# Substitutions in a minibinder against a GIY-YIG domain-containing protein

The target is a GIY-YIG domain-containing protein from an unclassified Brussowvirus.

Target sequence: MNLKIYSITNKINNKKYIGVTKDLDTRKRKHFWELKNNRHSNEKLQRDCNVFGASALEVEILEELKYATKKEGFKKEVFYIGKYNSCDDGYNMSY

Starting binder sequence: MKTFRELMFLAKFGDEEQEEEAIEQLRAIVRRARENGSPAYERLKNAYYDVLEVILDDEEARRVLSD

Backbone model:
Amino acid sequence: MNLKIYSITNKINNKKYIGVTKDLDTRKRKHFWELKNNRHSNEKLQRDCNVFGASALEVEILEELKYATKKEGFKKEVFYIGKYNSCDDGYNMSY
Amino acid sequence: MKTFRELMFLAKFGDEEQEEEAIEQLRAIVRRARENGSPAYERLKNAYYDVLEVILDDEEARRVLSD
């Protein structure tokens, strides 16, 4: 499958959310619809969107994986979460 | 009994049997959270759906997510 590892970066404080998806355009639209309507389940990201405005948030592709397995995609997500420390210093949530 | 966190790990990194079992147990947890009006429901549902979006083809994901 073709996967994209992406970030949502707050340009003001440089905090990041890291994700993986098969369809970044659709996932991005869902993120921003939820953020703009105060319905995003990520409490940290929703709070900062409300404070700094949605225009402060930028979506970037970190890596594209062609013909990847799901495990390869999730391993890359974990790698970038570690690289940017996005659980502790960003928007990634622990369950 | 496995936690939501442990089931998410098995869904992502487990073998085919572990993945299948974890997905079914995750679905049950999310459904119960909805039925009980849990404040965690939206967070658990979205975490589960993000994994399903990667794992399942579009038709399977649409069918599972509509339940």
């Amino acid at each position: 499958m073709n996967l994209k590892i992406y970030s949502i970066t707050n340009k003001i404080n440089n905090k990041k959310y890291i994700g993986v998806t098969k369809d970044l355009d659709t996932r991005k639209r869902k993120h921003f619809w939820e953020l703009k309507n105060n319905r995003h389940s990520n409490e940290k990201l929703q709070r900062d969107c409300n404070v700094f405005g949605a225009s402060a948030l930028e979506v970037e592709i970190l890596e594209e994986l062609k013909y990847a397995t799901k495990k390869e995609g999730f391993k890359k997500e974990v790698f970038y979460i570690g690289k940017y420390n996005s659980c502790d210093d960003g928007y990634n949530m622990s369950y | 009994m496995k936690t939501f966190r442990e089931l998410m790990f098995l869904a992502k990194f487990g073998d085919e049997e572990q993945e299948e079992e974890a997905i079914e147990q995750l679905r049950a947890i999310v459904r119960r959270a909805r039925e009980n009006g849990s404040p965690a429901y939206e967070r658990l549902k979205n975490a589960y759906y993000d994994v399903l979006e990667v794992i399942l083809d579009d038709e399977e994901a649409r069918r599972v997510l509509s339940d």

All structures and binding outcomes here are computed, and no affinity measurement backs them.

## F4L, R5N, K12Q and D15E

Against the starting design, our first incumbent, F4L, R5N, K12Q and D15E are predicted to leave a poorer binder. L4 and N5 both rest on target Y95, and E15 gains a salt bridge to target K71. Q12 stays on target F74 but loses the backbone hydrogen bond to target K70, while the binder's V54 leaves target L3. New contacts need not make up for those disturbed.

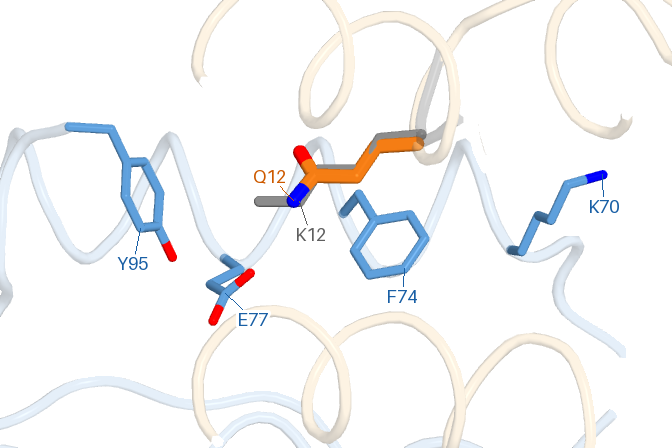
K12Q near target K70, F74, E77 and Y95, with the old side chain gray, the new one orange and target residues blue. Each close-up shows one of several predicted models, with close polar atoms joined by dashes; a bond that most other predictions lack is treated as absent in the text.

## E53L and I55M

With E53L and I55M, the predicted hold on the target is looser. The binder's E53 hydrogen-bonds to target T21 and K22, whereas leucine only leans on target R27. M55 keeps isoleucine's contact with target K70 and adds a backbone bond to K22. Stripping the polar group from position 53 may be the cost, though the substitutions are not separated.

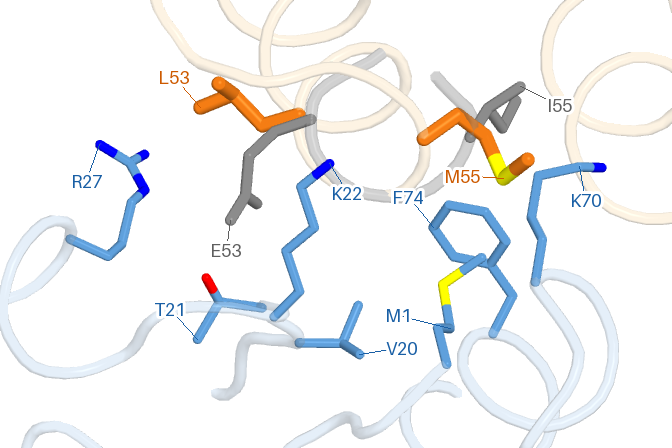
E53L and I55M beside target T21, K22, R27 and K70.

## R5L, V51K, I55M and D57S

If R5L, V51K, I55M and D57S are made, the binder is expected to bind far worse. No reliable complex emerges, so we can reason only from the old contacts. V51K is a plausible culprit, since it puts a long, charged side chain where valine lies against the ring of target F74.

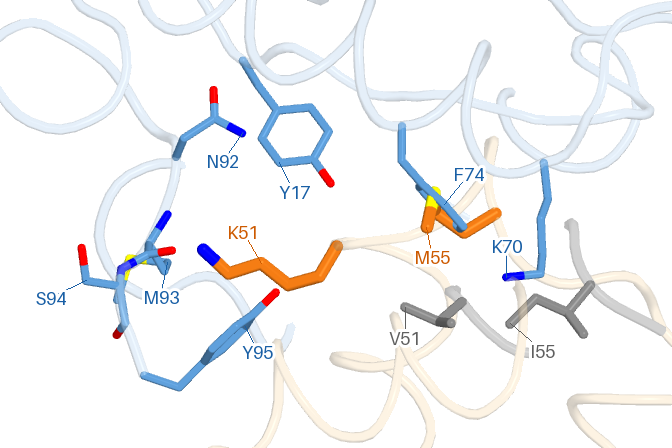
V51K and I55M, laid onto the incumbent's pose, near target K70, F74 and Y95.

## F9E and L56M

Once F9E and L56M are made, the modelled grip is tighter than the incumbent's. The contacts do not explain why: position 9 has no lasting contact before or after, M56 keeps leucine's backbone hydrogen bond to target K22, and the binder's K12 actually loses its bond to target K70. Both substitutions carry forward in the new incumbent.

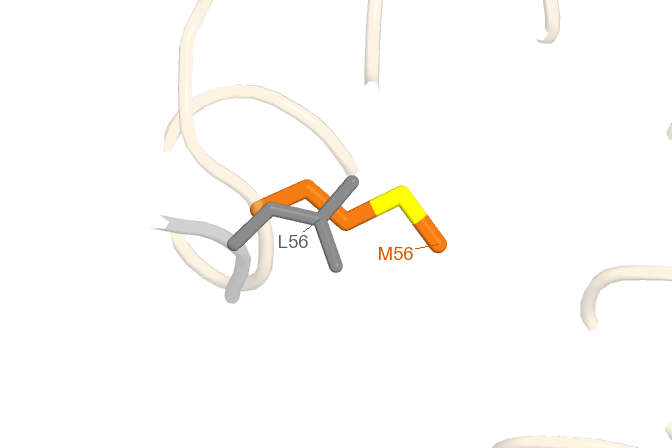
L56M, with no target residue close enough to draw.

## R5E, G14A, N46P and A47I

Against the incumbent, R5E, G14A, N46P and A47I are predicted to leave a much poorer binder. E5 and I47 still touch target Y95, but A14 loses glycine's backbone bond to target K70, and P46 loses asparagine's hydrogen bond to target S41. Proline also lacks the amide hydrogen that helices rely on, so it may distort the binder's third helix.

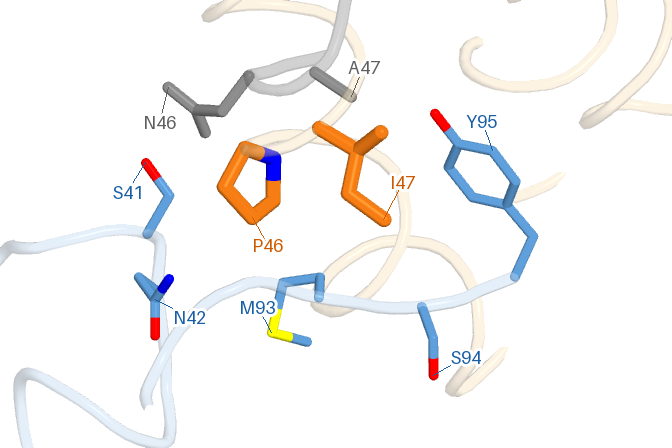
N46P and A47I beside target S41, M93 and Y95.

## L10Q, K12R, A47S and E53R

With L10Q, K12R, A47S and E53R, the predicted hold is neither tighter nor looser, and the incumbent stays. R12 remains on target F74 and pairs with target E77. R53 keeps the backbone bond to target K22 but loses the bond to target T21 and faces target R27 with a like charge. These effects may cancel. The small S47 still fits against target Y95, and Q10 remains peripheral.

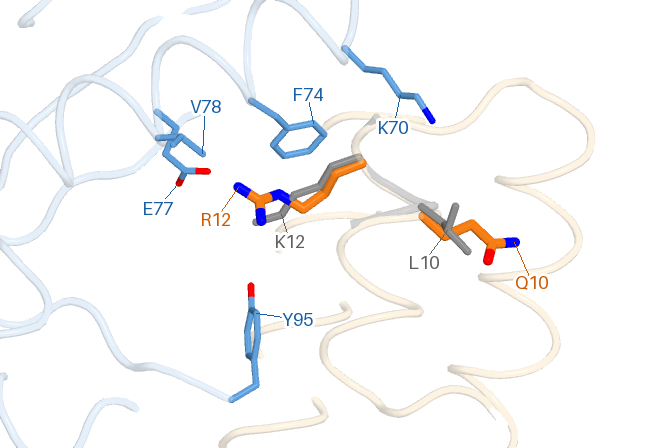
K12R and L10Q near target K70, F74 and E77.

## L44F and D57A

If L44F and D57A are made, the binder should bind about equally well in the model. F44 reaches target Y95, which leucine only grazes, while position 57 stays at the fringe of target K22. The added aromatic contact brings no evident net benefit, and neither substitution is kept.

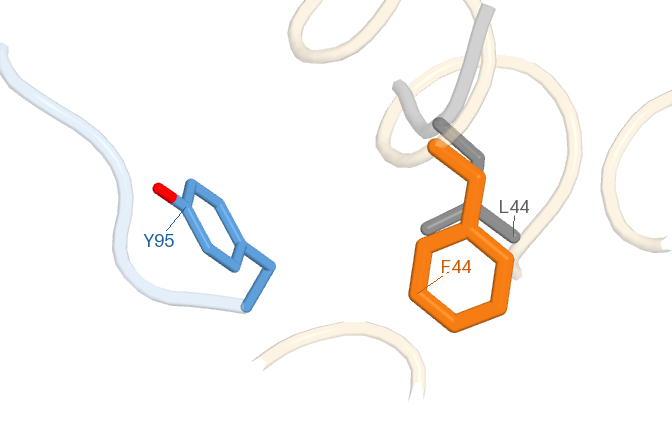
L44F beside target Y95.

## M8L, F13H, E19R and A28G

Once M8L, F13H, E19R and A28G are made, the predicted grip is far looser. The binder shifts, its F4 and L8 lose target Y95, and H13 keeps target F74 but leaves K75. R19 replaces a salt bridge to target K70 with a positive charge near both K70 and K71, which probably repels. G28, away from the interface, could destabilize the second helix.

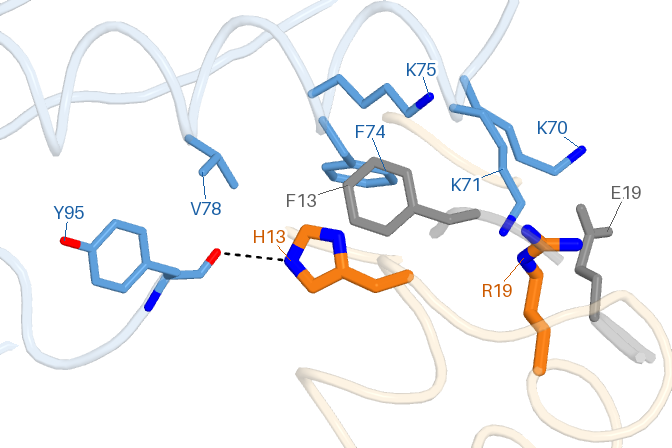
F13H and E19R near target K70, K71, F74 and K75.

## M8K, A11L, K12V and V54S

M8K, A11L, K12V and V54S are predicted to leave a much poorer binder than the incumbent, with no dependable binding pose. Serine offers little to replace V54's nonpolar contact with target V20 and F74. Meanwhile K8 brings charge to target Y95, and V12 shortens a side chain lying on F74. Blame cannot be assigned to any one substitution.

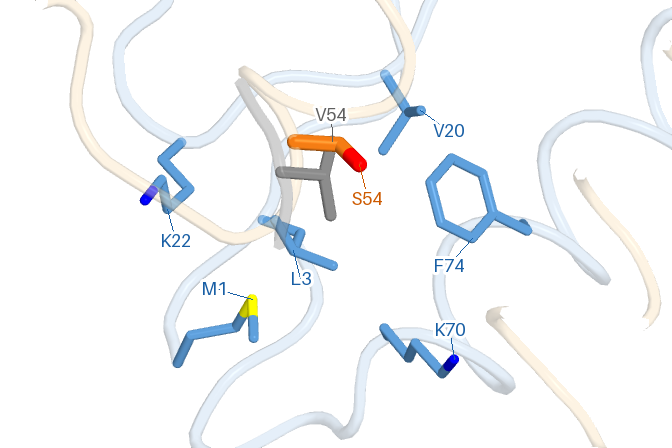
V54S, laid onto the incumbent's pose, near target L3, V20 and F74.

## F4M, F13E, Y49K and V54F

With F4M, F13E, Y49K and V54F, the computed hold is far looser, and the binder's placement is uncertain. Glutamate is a poor substitute for the F13 ring against target F74 and K75, and phenylalanine may overfill the space V54 occupies between target V20 and F74.

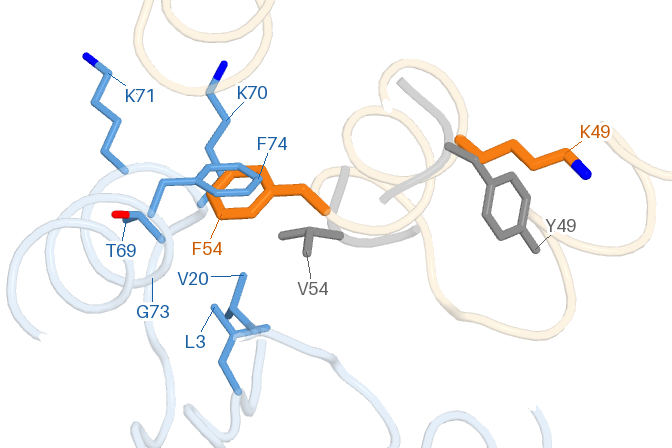
V54F and Y49K, laid onto the incumbent's pose, with target L3, V20, K70 and F74.

## E19D, R43E, N46I and I55V

If E19D, R43E, N46I and I55V are made, the binder is expected to bind worse. D19 and V55 preserve their contacts with target K70, and E43 settles on target M93. I46 touches target S41 but cannot hydrogen-bond through its side chain. Proline lacks that bond too, suggesting that asparagine's amide matters, although here the binder's E42 picks up a bond to S41.

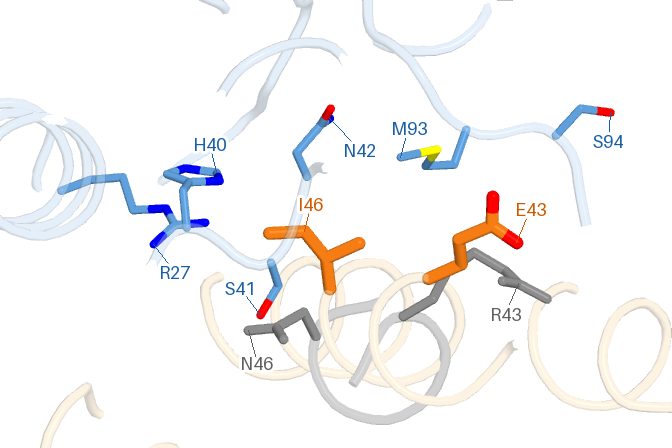
N46I and R43E beside target S41, M93 and S94.

## F13L, G14A, E19L and E53Q

Once F13L, G14A, E19L and E53Q are made, the modelled grip roughly matches that of the incumbent, which stays. L13 covers target F74 and K75, so an aromatic ring seems dispensable. Q53 hydrogen-bonds to target V20 and T21, and A14 keeps the backbone bond to target K70 this time. L19 gives up the K70 salt bridge, perhaps offset by new ones from the binder's K12 to target E77 and its D15 to target K71.

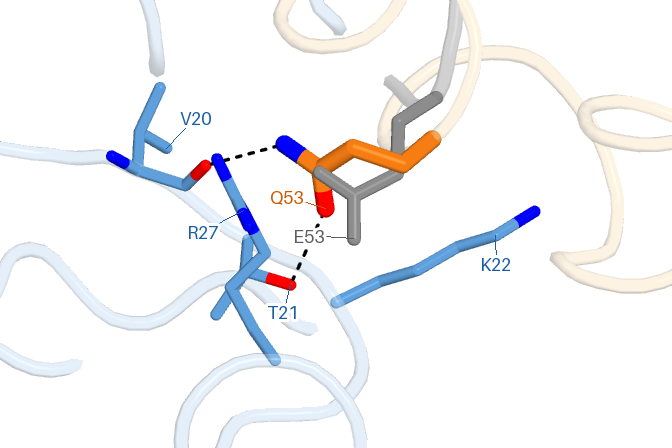
E53Q beside target V20, T21, K22 and R27.

## A40L and Y49H

Against the incumbent, A40L and Y49H are predicted to leave a better binder, and both carry forward. Neither new side chain makes lasting contact with the target. Position 49 gives up a glancing touch on target K30, and the binder's K12 loses a hydrogen bond to target Y95, so the contacts leave the gain unexplained.

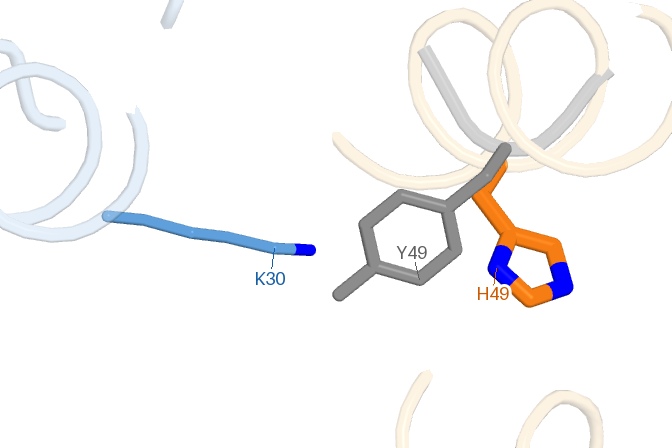
Y49H near target K30.

## A11L, V30L, L40A and H49Y

With A11L, V30L, L40A and H49Y, the predicted hold is tighter, making this the incumbent. The last two substitutions undo the previous step, so the advance over the F9E/L56M design belongs to A11L and V30L as a pair. L11 keeps alanine's backbone bond to target K70, and L30 makes no lasting target contact. Better packing within the binder is one possible reason. A11L's earlier appearance in a losing variant shows how companions can obscure a substitution's effect.

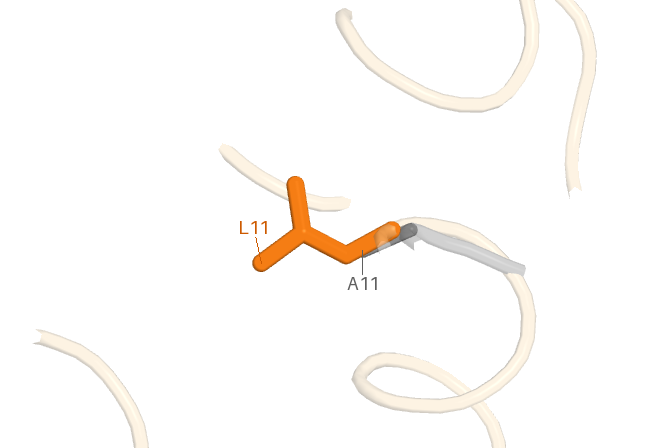
A11L, with no target residue close enough to draw.

## F13H and R43A

If F13H and R43A are made, the binder is expected to bind worse. H13 leaves target F74 and K75 to hydrogen-bond with the backbone of target Y95, and A43 touches target S41 instead of M93. The binder shifts, taking its F4, R5 and M8 off Y95. This resembles the earlier F13H variant, suggesting that histidine anchors the first helix poorly.

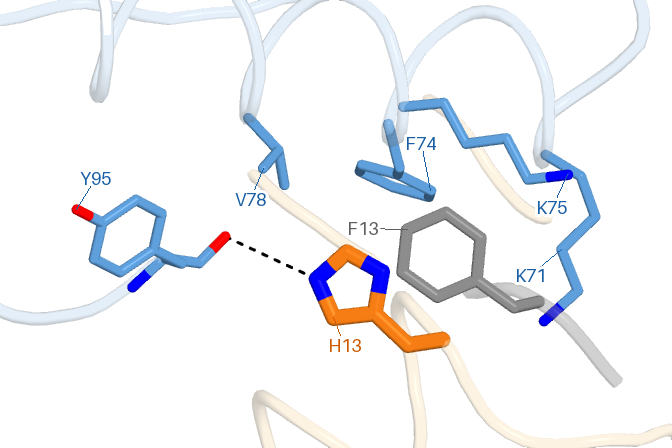
F13H near target F74, K75 and Y95.

## R5K, L11V, K12L and E53F

Once R5K, L11V, K12L and E53F are made, the computed grip is far looser, and no trustworthy pose remains. L12 removes a positive charge near target E77, and F53 brings a bulky ring to the polar surface around target K22 and R27. Both echo earlier losing variants, but neither is isolated.

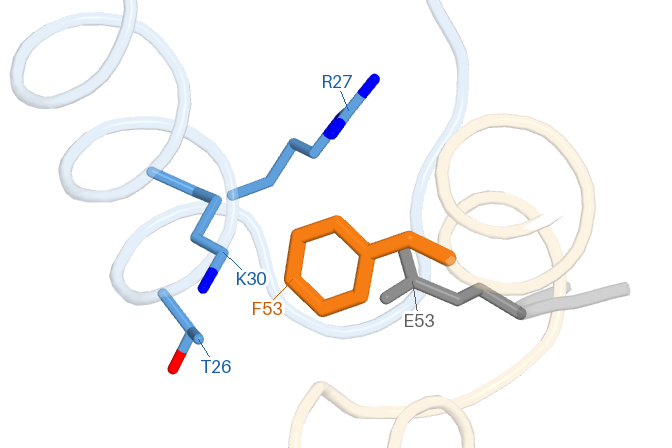
E53F near target T26, R27 and K30.

## K12W and E42N

Against the incumbent, K12W and E42N are predicted to leave a much poorer binder. W12 touches target Y95 as well as F74, position 42 still only brushes target S41, and the binder's D50 and E53 gain hydrogen bonds. These contacts do not account for the drop. Position 12 may need a flexible, positive side chain, since only arginine has replaced lysine there without a predicted loss.

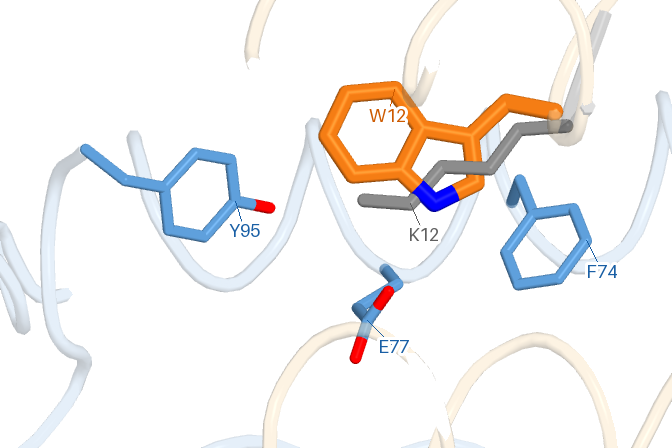
K12W beside target F74, E77 and Y95.

## L10Y, F13E, V51E and V54I

With L10Y, F13E, V51E and V54I, the predicted hold is far looser, and the model finds no convincing complex. Glutamates replace two nonpolar side chains on target F74, where burying charge would be costly. That could mask any effect of the milder V54I against target L3, V20 and F74.

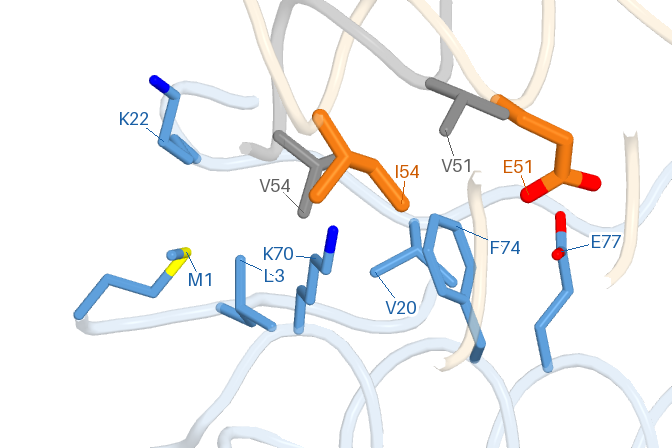
V54I and V51E near target L3, V20, F74 and E77.

## F13H, Q18E, E42Y and D57P

If F13H, Q18E, E42Y and D57P are made, the binder is expected to bind worse. H13 retains target F74 but again loses K75, while E18, Y42 and P57 make little or no contact. New salt bridges from the binder's E53 to target K30 and its D58 to target K22 do not rescue the variant. All three F13H variants lose, which points to the histidine without proving it responsible.

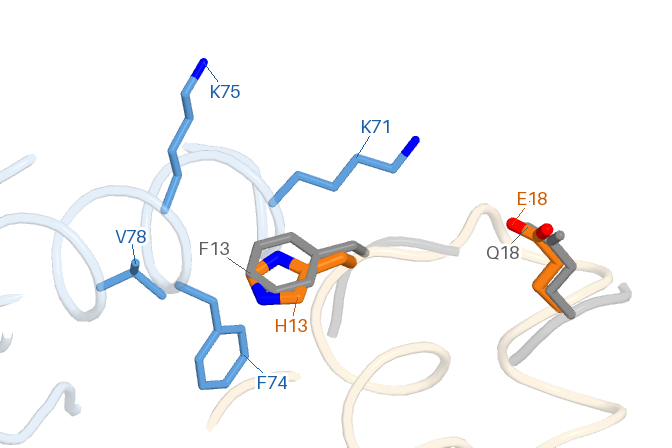
F13H and Q18E near target K71, F74 and K75.

## The final design and what the target wants

The best design carries F9E, A11L, V30L and L56M. It is predicted to bind far better than the start, with a confidently modelled interface.

Final binder sequence: MKTFRELMELLKFGDEEQEEEAIEQLRAILRRARENGSPAYERLKNAYYDVLEVIMDDEEARRVLSD

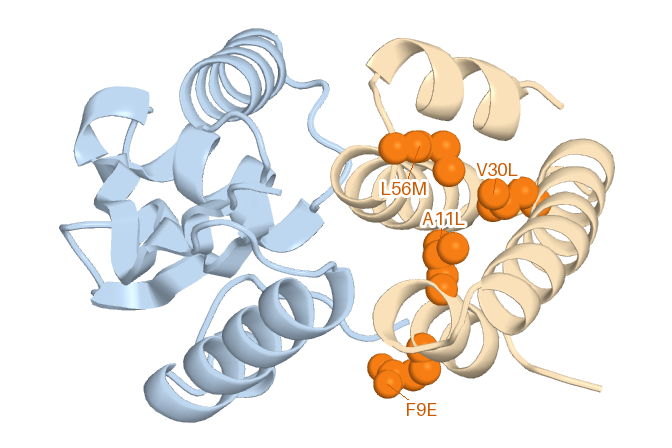
The final complex, with the target pale blue, the binder pale orange and side chains that differ from the start as orange spheres.

The predictions favor nonpolar cover for target F74 and its neighbors: phenylalanine or leucine at binder position 13, and valine at 51 and 54. They also favor keeping F4, R5, M8 and a small residue at 47 against target Y95. Position 12 suits lysine or arginine, which can lie on F74 with its charge near target E77.

Around these patches, the favored binder keeps N46 for target S41, D50 for target R27, I55 against target K70 and a polar residue at 53. Its backbone hydrogen-bonds to target K70 from positions 11 and 14, and to target K22 from 53 and 56. E19 complements K70, though leucine can be tolerated.

The predictions argue against charge at 51, histidine or glutamate at 13, arginine at 19, proline at 46, and hydrophobic replacements at 12 or 53. These are inferences from combined substitutions. The predicted gains come from preserving the central contacts while changing residues whose side chains make little contact with the target.